Side-chain swaps in a minibinder against an IS30 family transposase

The target is an IS30 family transposase from Cellvibrionales, possibly a single domain of it.

Target sequence: LRQASKQRRKRYKAYDSRGRLADKRHITDQPKSVEGRRYKGHWEIDTVHGRGSNHCIVTLLERKTGFVMIGKLKNKSTYELNKKTVRLINRDPRNIKTITADNGTEFHQYKKIEDCCAVKFYFATPYHSWERGSNEHVNGLIRQYLPKNQSMEDITQQQCDAIAMKLNSRPRKRFGYKTPEEMYYGR

Starting binder sequence: MTARQREIRRRAIRLLRRFAREHNADLRIDRDGDSLISRGRGSRVSLDITDDEEVFFILIGRTLFILEVIQDGDDVEIILEEDDDDDDDRQ

In silico complex, binder last:
Amino acid sequence: LRQASKQRRKRYKAYDSRGRLADKRHITDQPKSVEGRRYKGHWEIDTVHGRGSNHCIVTLLERKTGFVMIGKLKNKSTYELNKKTVRLINRDPRNIKTITADNGTEFHQYKKIEDCCAVKFYFATPYHSWERGSNEHVNGLIRQYLPKNQSMEDITQQQCDAIAMKLNSRPRKRFGYKTPEEMYYGR
Amino acid sequence: MTARQREIRRRAIRLLRRFAREHNADLRIDRDGDSLISRGRGSRVSLDITDDEEVFFILIGRTLFILEVIQDGDDVEIILEEDDDDDDDRQ
């Protein structure tokens, strides 16, 4: 049976990013109900880097509940970002409706994710990182497991999943000491 | 879109239609000015072909497939393969 050639490792070139953001939605275009964190399904995406290599992680943080998914990236290319993000969305697609991102180049091919997974991306206003909510808090918790001064080259997806599991089972004072997992899967 | 880009898109559409038949899959392929609508629950793909390498992601059920359009001068290669998830989990 003759099918397509075997997969080759290819990387997108950075300059394809300019034209792909022309019609992006801004975070201020979101319905006000999303802004208030009243409903599940609205996520923040971010990349978190180590030191000394191109390897990094992507985080998806559900804004209402604090539930997090973490994916390992070999680099910060749009290809790696998109592939891992699609895999993470595919874990629970009915609970992922919108994704808010900064204007990083790794998100410049976001429409491929929207088409594949039927999600809507919104982008923060340049230089207004506070519009994306509390990613800084979750990043701080992640750094307890993945120190900023260390390489992420040897980190596996299994380790990312273990970290996410620990964060999701951690009681939070703002939820009356319920966990993000309990909030996310609870009614 | 140029005439060359439209020809590349037509080749990709033919490949995707064959692929969908072989996998008994519903695949929605969005064409400029002509919507190709499959029945059922499938991934959507909008084949916006440029002069650069393009990569598209297609979900059929829970399985991810990757379509690559590679252009090297006048040569065009269109590759559709199932994503190999385990290369990110190896120690």
């Amino acid at each position: 049976l003759r099918q397509a050639s075997k997969q080759r490792r290819k990387r997108y070139k950075a300059y394809d990013s300019r034209g792909r953001l022309a019609d992006k939605r801004h975070i201020t275009d979101q319905p006000k109900s999303v802004e208030g964190r009243r409903y599940k399904g609205h996520w923040e995406i971010d990349t978190v880097h180590g030191r000394g290599s191109n390897h990094c992680i992507v985080t998806l943080l559900e804004r209402k509940t604090g539930f997090v998914m973490i994916g390992k990236l070999k680099n910060k290319s749009t290809y790696e970002l998109n592939k891992k993000t699609v895999r993470l969305i595919n874990r629970d697609p009915r609970n992922i409706k919108t994704i808010t991102a900064d204007n990083g180049t790794e998100f410049h091919q976001y429409k491929k994710i929207e088409d594949c997974c039927a999600v809507k991306f919104y982008f923060a206003t340049p230089y207004h990182s506070w519009e994306r909510g509390s990613n800084e808090h979750v990043n701080g918790l992640i750094r307890q497991y993945l120190p900023k001064n260390q390489s992420m080259e040897d980190i596996t997806q299994q380790q990312c999943d273990a970290i996410a599991m620990k964060l999701n089972s951690r009681p939070r004072k703002r939820f009356g000491y319920k966990t993000p997992e309990e909030m996310y899967y609870g009614r | 879109m140029t005439a060359r880009q439209r020809e590349i898109r037509r080749r990709a559409i033919r490949l995707l239609r064959r692929f969908a038949r072989e996998h008994n899959a519903d695949l929605r392929i969005d064409r400029d000015g002509d919507s190709l609508i499959s029945r059922g629950r499938g991934s959507r793909v909008s084949l916006d072909i440029t002069d650069d390498e393009e990569v598209f992601f297609i979900l059929i059920g829970r399985t991810l497939f990757i379509l690559e359009v590679i252009q090297d001068g006048d040569d065009v290669e269109i590759i559709l393969e199932e994503d190999d998830d385990d290369d990110d989990d190896r120690q």

All structures and changes in binding below are computed, not measured.

1. In the L59E variant, the predicted bond with the target is far weaker than in the starting design. Binder L59, on strand 4, rests against target V86, N90 and C116, whereas the variant finds no reliable docking position. The likely cost is placing a charge on a largely nonpolar patch.

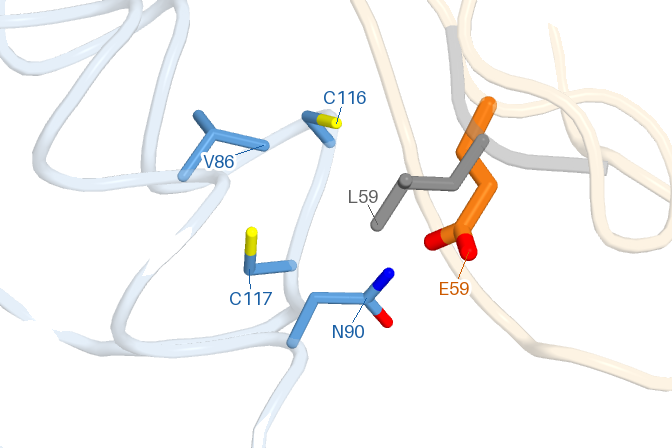
L59E overlaid on the earlier pose near target V86, N90 and C116, with the old side chain gray, the new one orange and target residues blue. Each close-up shows one of several predicted models, with close polar atoms joined by dashes; the description keeps to bonds found in a majority of the models.

2. Next comes E54Y, and the result is predicted to bind far more loosely than the starting design. Binder E54, also on strand 4, forms a salt bridge with target K112. Tyrosine is bulkier and cannot supply that negative charge, which may be why no dependable complex emerges.

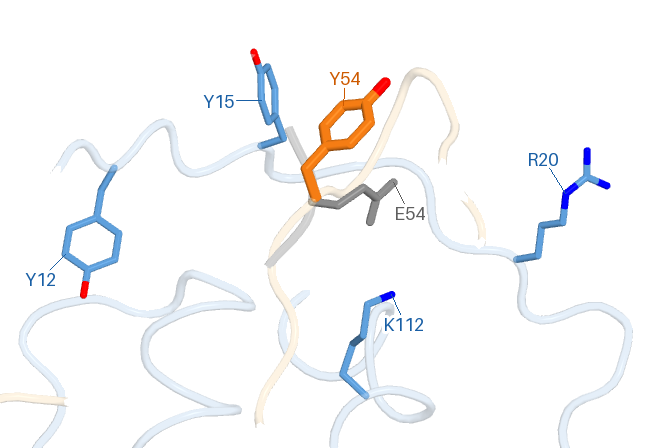
E54Y with target Y12, Y15, R20 and K112.

3. Predicted binding verdict for D51E: improved. Binder loop residue D51 has no lasting contact, but the longer glutamate reaches target R20 in a salt bridge. The binder also shifts, pairing its E53 with target R11 and bringing its D83 against target K83 and R87, so the gain need not come from the R20 bridge. D51E is carried forward.

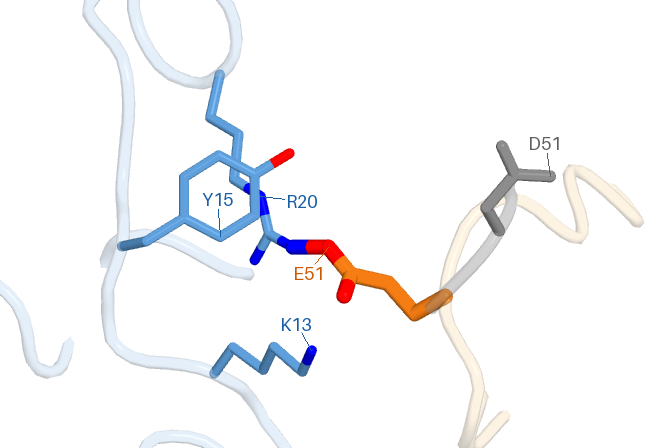
D51E with target K13, Y15 and R20.

4. With S46P, the modelled bond is weaker than in the best design so far. Binder S46, in a loop, only grazes target D115. Proline and the neighboring V45 settle against D115, but the binder moves: its R44 stops leaning on D115, and its L64 and D83 give up contacts with target R87. Proline's rigid backbone may force this unfavorable trade.

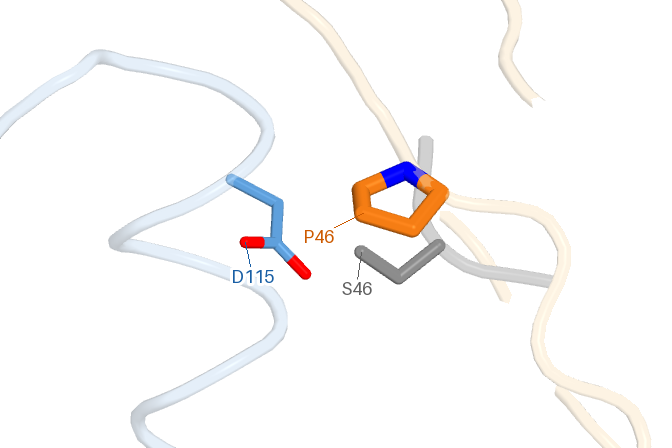
S46P with target D115.

5. The pair R62K/F65E gives a far looser predicted binder than the best design so far. Binder loop residue R62 lies at the edge of target N90, and F65, on strand 5, brushes target L1. The variant has no convincing placement on the target. Such faint contacts do not explain the loss, and neither swap can be blamed separately.

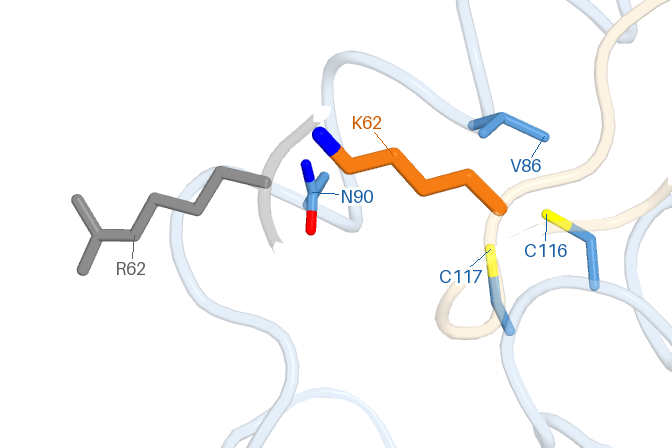
R62K overlaid on the earlier pose near target V86, N90, C116 and C117.

6. For S46R/G61L, the computed verdict is much worse binding. Binder loop residues S46 and G61 make only glancing contact with target D115 and N90, respectively, and the variant fails to dock reliably. Both swaps add bulk, so crowding or a strained loop is plausible, though either could be responsible.

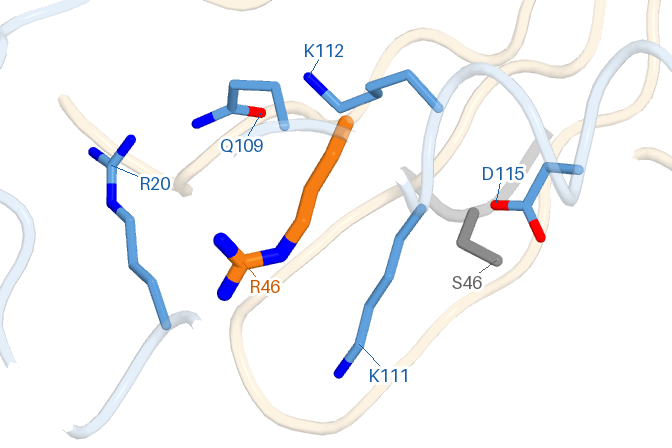
S46R overlaid on the earlier pose near target K111, K112 and D115.

7. In the S35A/D89E variant, the predicted bond is stronger than in the best design so far. Binder position 35 is on strand 2 and position 89 is in the acidic tail. Neither holds a contact with the target before or after, so the contacts leave the gain unexplained. Both swaps are kept.

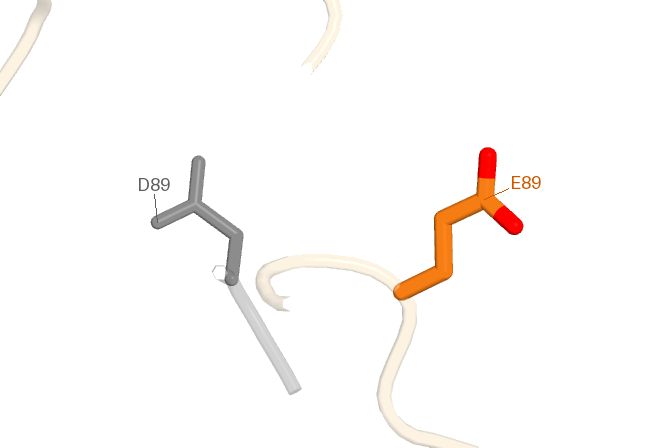
D89E, with the old binder overlaid on the new pose and no target residue near enough to draw.

8. Under evaluation next is I58N, which is predicted to bind far more loosely than the best design so far. Binder I58 just skims target C116, yet with asparagine no trustworthy complex forms. It sits between F57 and L59 on strand 4, and a polar residue that is less suited to strands may unsettle this stretch.

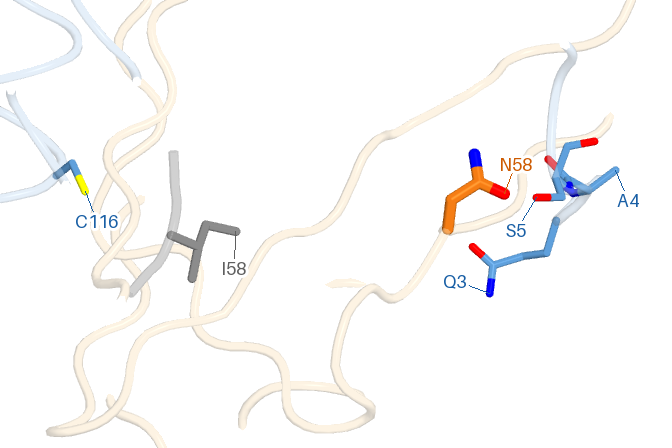
I58N overlaid on the earlier pose near target Q3, A4, S5 and C116.

9. Predicted verdict for the reversal E51D: about steady. The binder's salt bridge to target R20 gives way to light contact with target K13 and R18, while binder R41 gains a hydrogen bond to target N90. The R20 bridge therefore looks dispensable in this background. With no clear gain, E51 stays.

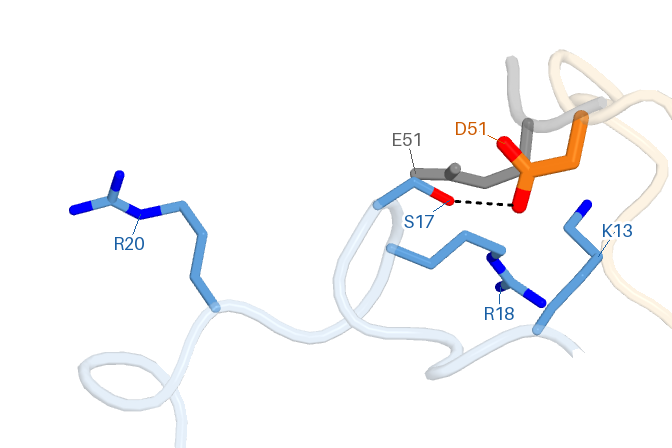
E51D with target K13, S17, R18 and R20.

10. In the L64F/D85H variant, the computed bond is far weaker than in the best design so far. Binder L64, on strand 5, nestles against target V86 and R87, and binder D85, in the tail, forms a salt bridge with R87. The variant has no credible docking position. An oversized ring, the lost negative charge or both could account for this.

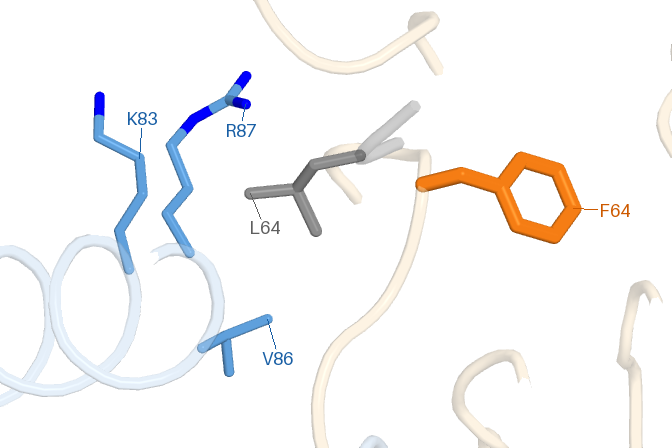
L64F overlaid on the earlier pose near target K83, V86 and R87.

11. With L59T, the binder is expected to hold the target about as tightly as the best design so far. Threonine gives up leucine's contacts with target V86 and C116, but still touches N90 and adds a hydrogen bond to it. The binder shifts, and its E51 parts from target R20. Set beside L59E, this suggests that the site accepts a small, neutral polar group far more readily than a negative charge. L59 is retained.

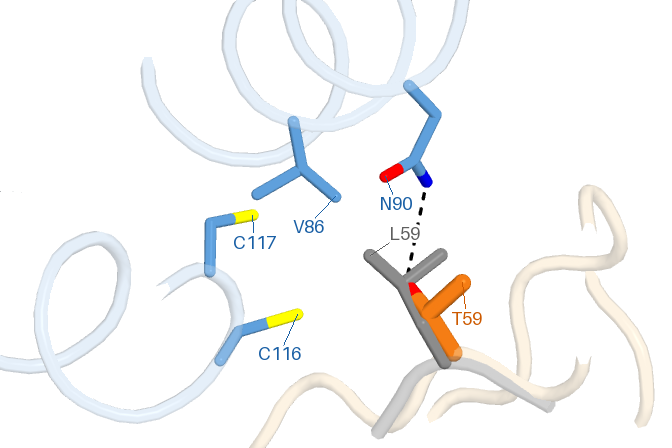
L59T with target V86, N90, C116 and C117.

12. The modelled verdict on F57L is much worse binding. The ring of binder F57, on strand 4, spans target Y79, N82, K83, V86, K112 and C116. Leucine reaches only N82, V86 and C116. Binder R62 gains a backbone hydrogen bond to target N90, but binder R41, S43 and E51 lose contacts with target P93, C116 and R20, respectively. Nonpolar character alone seems insufficient at a site that suits a broad ring.

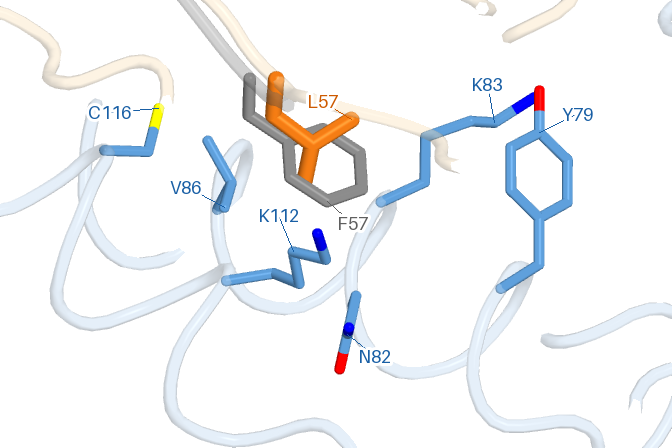
F57L with target Y79, N82, K83, V86, K112 and C116.

13. In the L15F/F56Q variant, the predicted bond is far weaker than in the best design so far. Position 15, on binder helix 1, trades target L1 for Q3. On strand 4, binder F56 lies against target K112, which glutamine scarcely reaches. The binder shifts, and its E51, F57 and D88 lose contacts with target R20, V86 and R87, respectively. Losing the ring beside the lysine may matter, but the swaps are not tested apart.

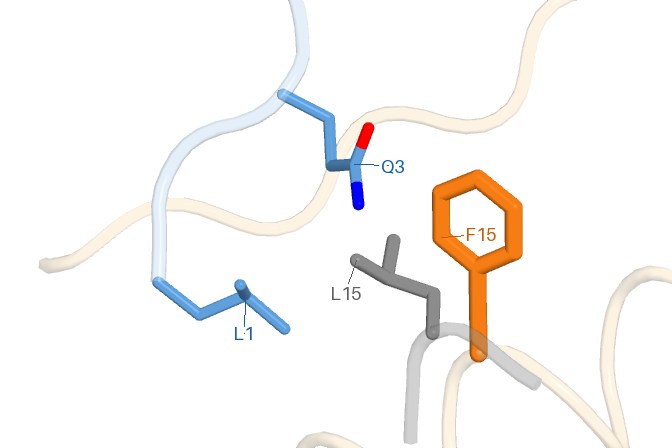
L15F with target L1 and Q3.

14. Next is D87Q, predicted to bind about as tightly as the best design so far. In the binder's tail, D87 forms a salt bridge with target K84 and touches Q157, whereas glutamine keeps no regular contact. The binder shifts, and its E51 releases target R20. These contacts apparently add little, and the swap is not kept.

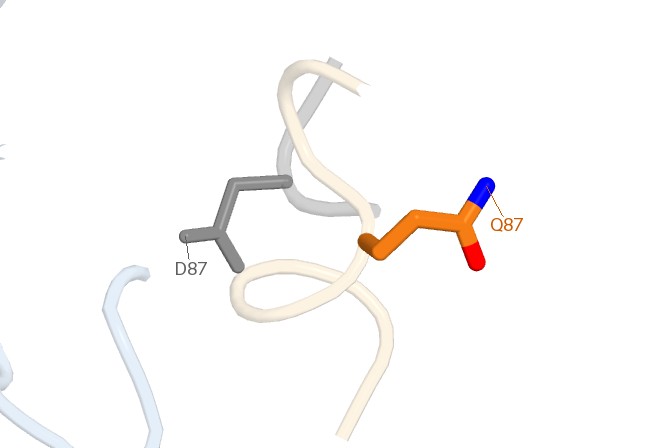
D87Q, with the old binder overlaid on the new pose and no target residue near enough to draw.

15. Predicted binding verdict for R62G: improved. Binder R62 hydrogen-bonds to the backbone of target N90, while glycine bonds to N90 through its own backbone. Glycine may ease the turn between strands 4 and 5, and it removes a positive charge near target R91. The gain comes even though binder E51 leaves target R20 and binder D87 leaves target Q157. R62G is kept.

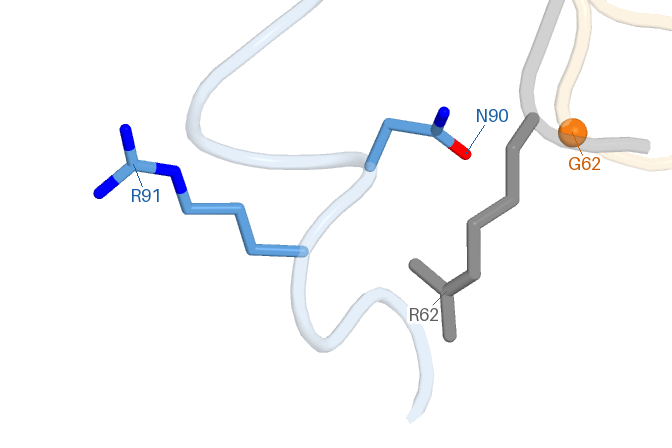
R62G with target N90 and R91.

The best design overall carries S35A/D51E/R62G/D89E. It has a confidently modelled interface and is predicted to bind far better than the starting design.

Final binder sequence: MTARQREIRRRAIRLLRRFAREHNADLRIDRDGDALISRGRGSRVSLDITEDEEVFFILIGGTLFILEVIQDGDDVEIILEEDDDDDDERQ

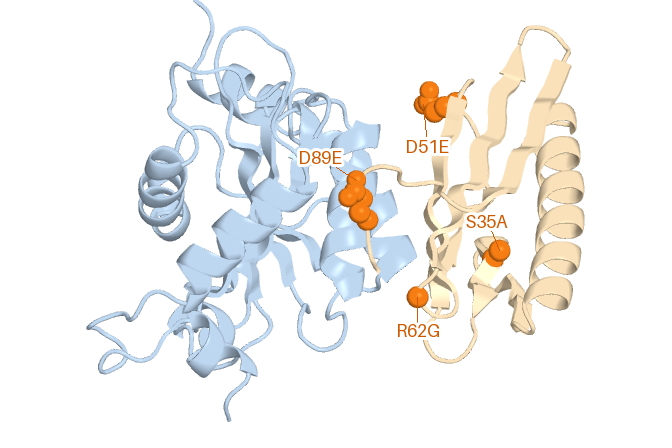
The final complex, with the target pale blue, the binder pale orange and side chains that differ from the start as orange spheres.

The predictions favor a binder that lays its strands across the target helices bearing Y79 to N90 and K112 to C116. Strand 4 carries the interface, with an aromatic ring at binder position 57, an acid at 54 facing target K112, and leucine or threonine at 59 beside target N90. Isoleucine is preferred to asparagine at 58, and phenylalanine at 56 is worth keeping, although it is changed only as part of a pair.

Around this strand, the favored model has binder L64 on target V86 and R87, binder V55 and I66 on target Y79, and binder S43 and R44 hydrogen-bonded to the target backbone at C116 and D115. Glycine suits the binder's turn at 62. Binder D83, D85 and D88 meet target R87 with opposite charges, though none is tested alone, while the bridges to target R20 and K84 appear optional.

The predictions disfavor a negative charge at binder position 59, leucine in place of the ring at 57, tyrosine in place of the acid at 54, asparagine at 58 and proline at 46. Extra bulk at 46, 61 or 64 is also suspect, but that evidence comes only from paired swaps.